The starting design is a 65-residue minibinder whose three helices sit against a largely hydrophobic patch of its target, a hemerythrin-like domain-containing protein from leotiomyceta.

Starting design: SYKKYLRKEIKELIDEIFEESGNDNDEEKRKLIRLLLDDDDYDEEELEDILKVARAILEKLKKKQ

Target: MAPATGTTSGPWADGPWPLIETPSKTQDISKHEALYIANEMAFAHNAMLRGLNALYLQAEQITESQDIADYLVFLRSWAGWVSHHHTLEEEQMFPQFEGVMKKPNFLEGNVNEHHAFQPILKQLLAYGTDTKPIEYNASTVCSLIEQMAPSFREHLANEITSLMSMEPYDGPALLKVYKDCEAEAGKQDKNVIPPMVLGLRDITFEGGNQWPAMPPFSTHFVHYLFARKHAGAWRFLPSDTWGNPRPLAFGKP

All structures and effects on binding described here come from computational prediction, not from laboratory measurement.

The target's F217, in a loop, is surrounded by binder residues I17, F18, L32, I57 and L61. On the adjoining target helix, F221 meets the binder's L32, L36, I50, V53, A54 and I57. Binder helix 2 also lies against target P215, P216, S218 and F226, while helix 3 covers L225 and forms a salt bridge from D49 to target R228.

## A54W and L61I

With A54W and L61I, both in binder helix 3, the variant ranks far worse than the start. Originally A54 touches target F221 and L61 touches F217, but the variant cannot be placed reliably on the target. Tryptophan may be too bulky beside F221, though there are no new contacts to confirm this. Neither swap is kept.

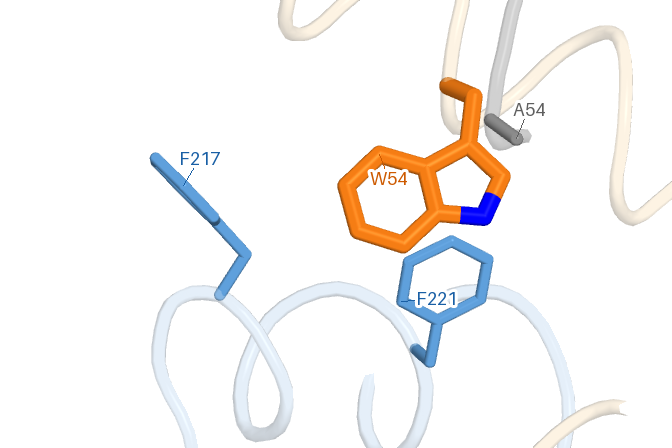
A54W beside target F217 and F221, with the old side chain gray, the new one orange and target residues blue. Here and below, any dashes link polar atoms that lie close in one sampled model; the text goes by what most predictions agree on, which may be fewer bonds.

## E28Q and I57L

Pairing E28Q in helix 2 with I57L in helix 3 outperforms the start in silico. Position 28 loses its charge but stays against target P216. L57 keeps target F217 and F221 and adds H220, perhaps because leucine branches farther from the backbone. Binder I14 also reaches target F221, and V53 reaches Y224, while L32 and I50 give up some contact. Both swaps carry forward into the best design so far.

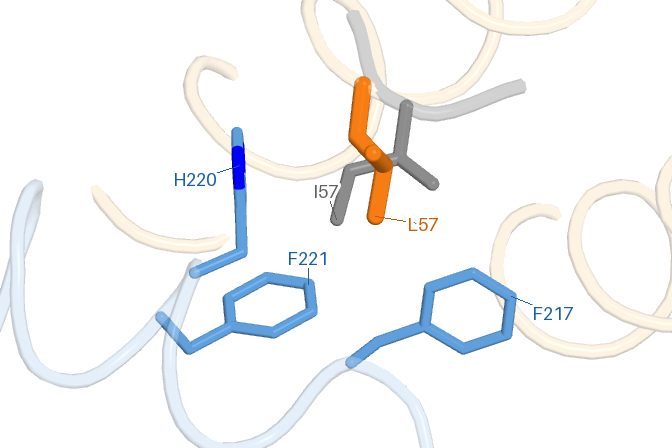
I57L with target F217, H220 and F221.

## L57W and L61N

Swapping in L57W and L61N ranks far worse than the best design so far. W57 still meets target F217 and H220 but loses F221, as does binder I14. The polar N61 has no stable contact where leucine touched F217. Poorer coverage of these target phenylalanines is a plausible cause, and both swaps are dropped.

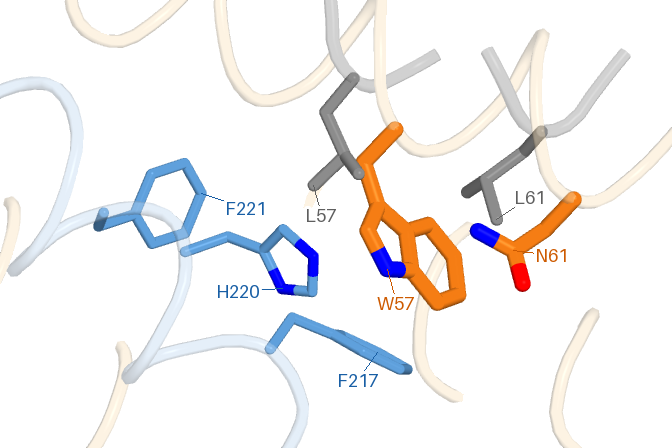
L57W and L61N with target F217, H220 and F221.

## I17V and F18M

The helix 1 swaps I17V and F18M leave the ranking about the same. V17 still lies against target F217, and M18 against P216 and F217. This edge seems to accept other hydrophobic side chains, with no need for a ring at 18. The best design so far retains I17 and F18.

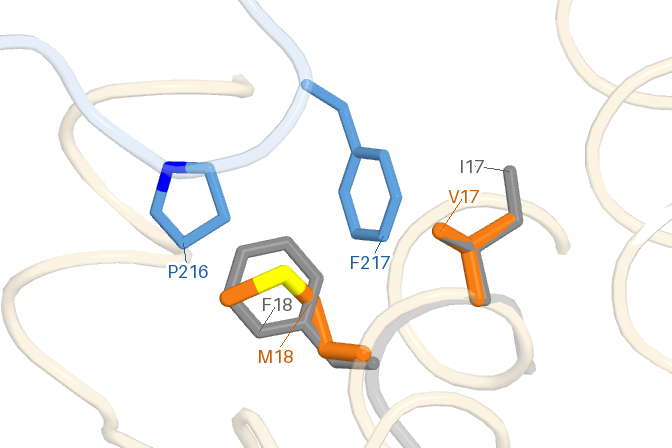
F18M and I17V beside target P216 and F217.

## I14V and L35K

A variant carrying I14V and L35K underperforms the best design so far by a wide margin in silico. Position 14 keeps its contact with target F221. L35 had touched target S218 and made a backbone hydrogen bond to K190, whereas K35 finds no lasting partner. A positive charge probably suits this hydrophobic site near a target lysine poorly. The variant is set aside.

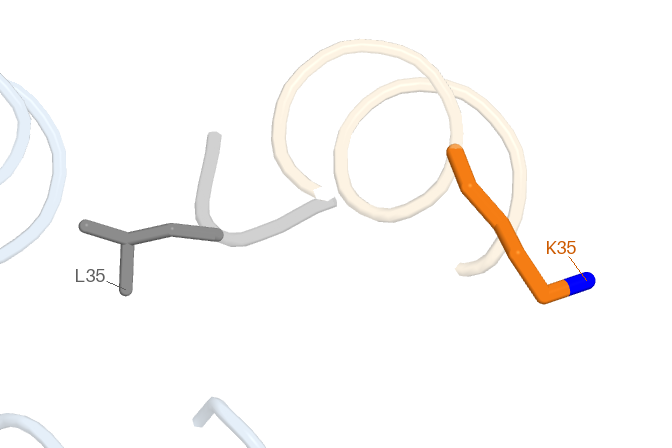
L35K, with the old binder laid onto the new pose and no target residue close enough to draw.

## L36E and I50M

Together, L36E and I50M rank far worse and are discarded. In the best design so far, L36 rests on target F221 and F226, and I50 on L225. The variant yields no dependable arrangement of the complex. Burying glutamate against aromatic rings would be costly, but its effect cannot be separated from that of the methionine.

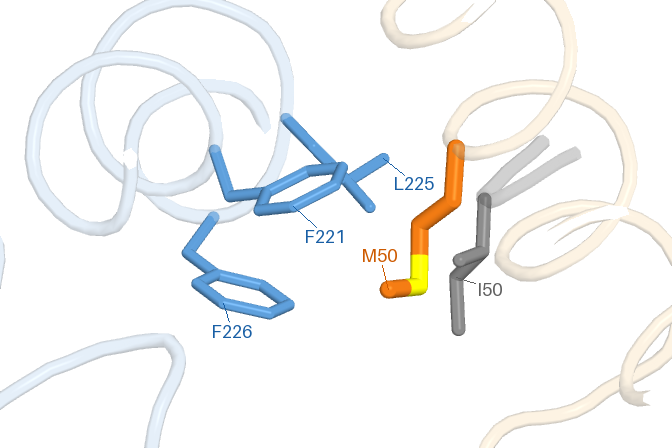
I50M near target F221, L225 and F226.

## L32V and L61V

Shortening two leucines through L32V and L61V makes little difference to the ranking. V32 keeps target F221 but lets go of F217, which V61 only grazes. The full reach of leucine appears dispensable at both positions, and the best design so far stays as it is.

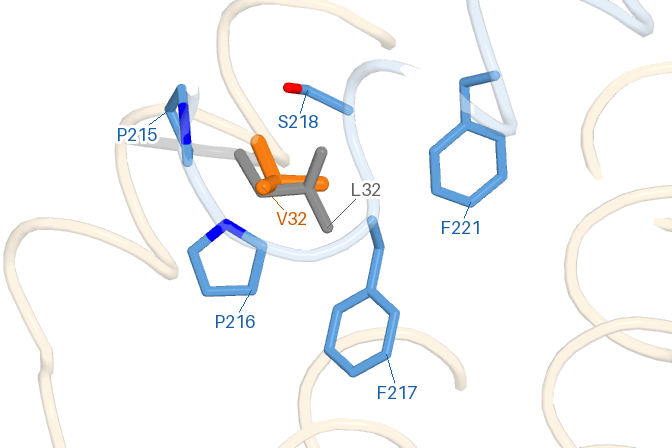
L32V with target P215, P216, F217, S218 and F221.

## I14V and Q28E

Combining I14V with the reversion Q28E ranks about level with the best design so far and is not adopted. V14 loses steady contact with target F221, while E28 touches P216 just as glutamine does. This tolerance suggests that L35K drove the earlier loss alongside I14V, and that I57L mattered more than E28Q, although neither is tested alone.

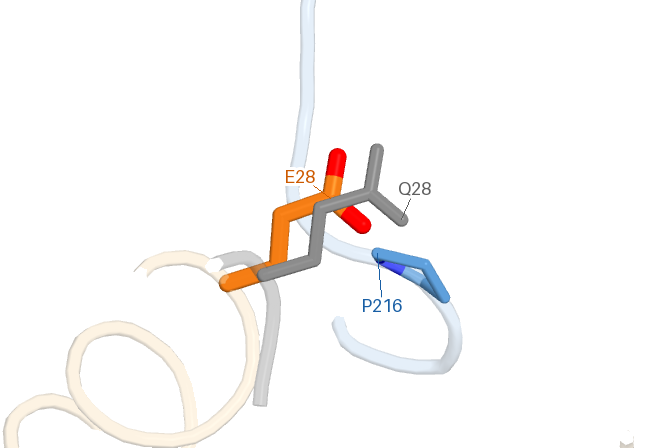
Q28E against target P216.

## L35Y and V53K

The variant with L35Y and V53K ranks worse, so neither swap stays. Y35 keeps the backbone hydrogen bond to target K190 and the S218 contact, adding packing against K190, M214 and F226. K53 gains a backbone hydrogen bond to target H220, but loses L225 and sits near the positively charged R228. Repulsion there may outweigh any benefit of the ring, and binder I14 and L32 also lose target F221.

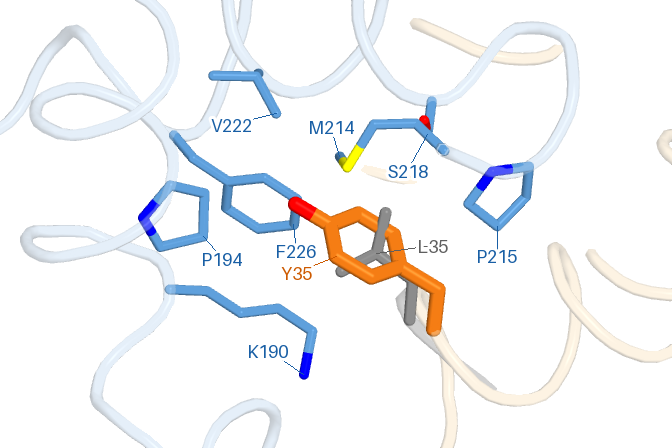
L35Y among target K190, P194, M214, P215, S218, V222 and F226.

## Q28E and V53Y

Introducing Q28E with V53Y underperforms the best design so far in silico. Position 28 remains on target P216. Y53 preserves valine's contacts with target F221, Y224 and L225 and adds a backbone hydrogen bond to H220, so the contacts do not explain the decline. Both swaps are left behind.

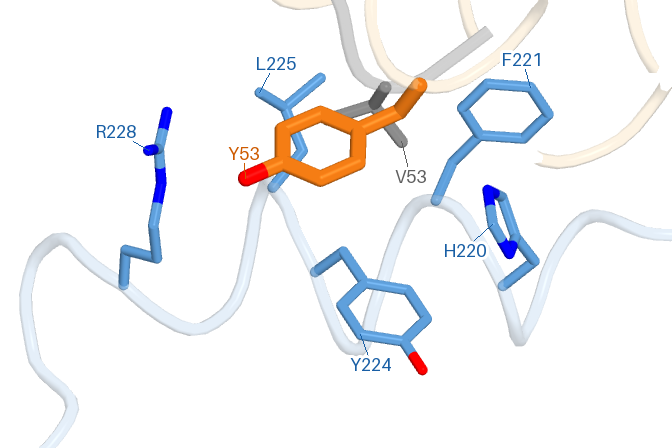
V53Y with target H220, F221, Y224, L225 and R228.

## L32V and A54L

The ranking holds roughly steady with L32V and A54L, which are not carried forward. V32 trades target F217 for P216 while keeping F221, and L54 touches F221 as alanine does. Binder I14 and V53 lose F221, and L36 loses target F226. Position 54 evidently has some room to grow, at least when residue 32 shrinks.

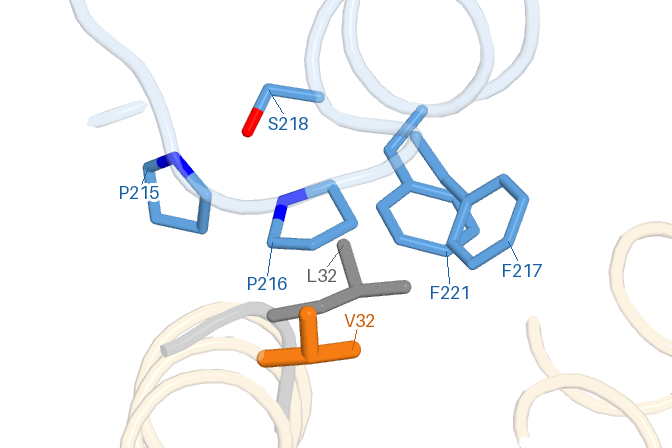
L32V beside target P215, P216, F217, S218 and F221.

## L32A and L57Y

With L32A and L57Y, the design underperforms heavily in silico and is dropped. Both positions keep target F217 but lose F221, and binder F18 and Q28 come away from P216. Binder E27 gains a salt bridge to target K179, though it also nears the like-charged E182. As with tryptophan, a large ring at 57 may disturb the fit around F221, and the small A32 could contribute.

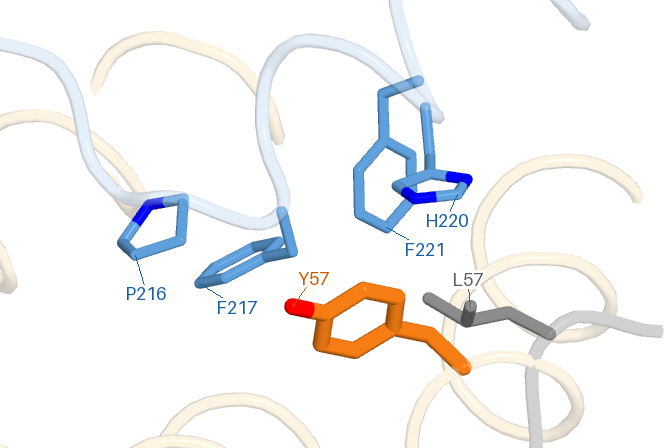
L57Y with target P216, F217, H220 and F221.

## E19K and V53Y

Coupling E19K in helix 1 to V53Y ranks worse than the best design so far, which stands. Position 19 has no consistent target contact with either charge. Y53 again keeps valine's partners and adds the backbone hydrogen bond to target H220. Its presence in two poorer variants points to tyrosine as the liability, possibly through its bulk.

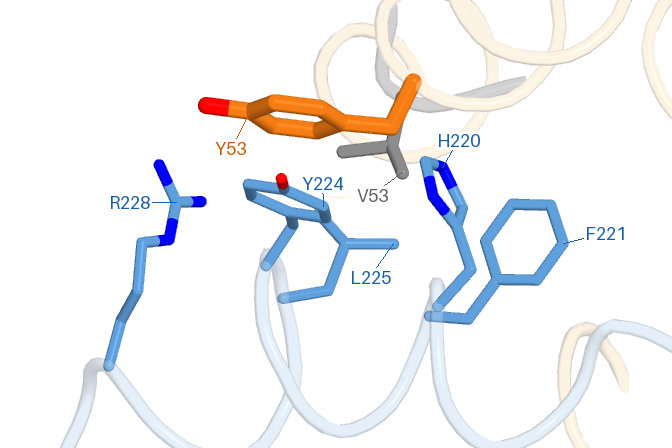
V53Y near target H220, F221, Y224, L225 and R228.

## K31G and L35F

The helix 2 pair K31G and L35F outperforms the best design so far in silico, and both swaps are kept. G31 only brushes target P215, on which lysine had rested. F35 retains target S218 and the backbone hydrogen bond to K190, and extends to P194, M214, V222 and F226. Filling this hydrophobic pocket plausibly outweighs the loss of contacts such as the salt bridge from binder D49 to target R228, though glycine may share the credit.

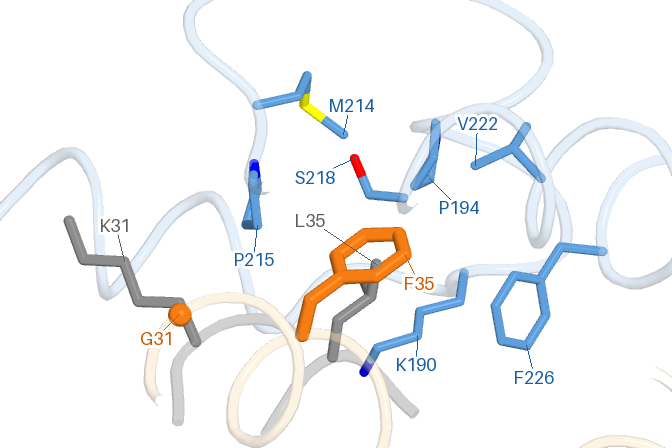
L35F and K31G with target K190, P194, M214, P215, S218, V222 and F226.

## S21A and L61V

Adding S21A and L61V to the new best design gives about the same ranking. Both positions only skim target F217 before and after, which may be why the swaps matter little. Neither is retained.

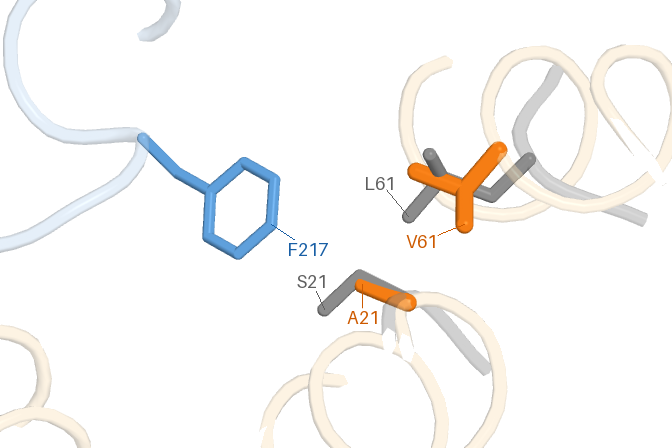
S21A and L61V near target F217.

## The final design and what the target favors

The best design overall carries E28Q, K31G, L35F and I57L. It ranks far better than the start, and its interface is predicted with confidence.

Final design: SYKKYLRKEIKELIDEIFEESGNDNDEQKRGLIRFLLDDDDYDEEELEDILKVARALLEKLKKKQ

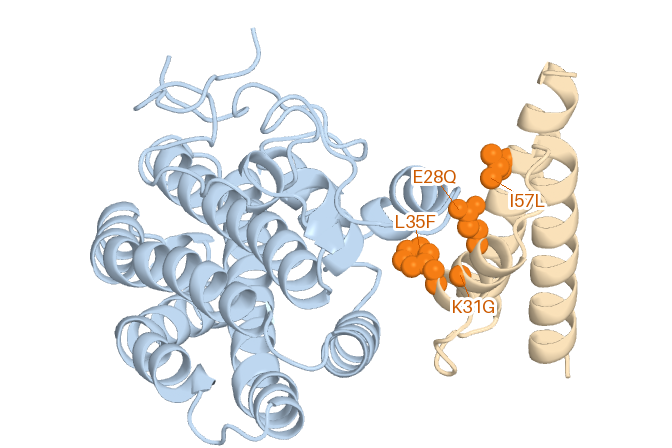
The final complex, with the target pale blue, the binder pale orange and side chains that differ from the start as orange spheres.

The predictions favor a hydrophobic binder face fitted around target F217 and F221. Binder I17, F18, L32 and L57 surround F217, while L32, L36, V53 and A54 enclose F221, and D49 and I50 cover target L225. The preferred design has phenylalanine at binder position 35, reaching the target's P194, M214, V222 and F226, along with leucine at 57 and a compact valine at 53. Modest hydrophobic swaps are tolerated at 14, 17, 18, 32, 54 and 61, and either glutamine or glutamate serves at 28.

Because the swaps come in pairs, the cautions are inferences. The predictions disfavor lysine at binder positions 35 and 53, glutamate at 36, tyrosine at 53, tryptophan at 54 and large aromatic rings at 57.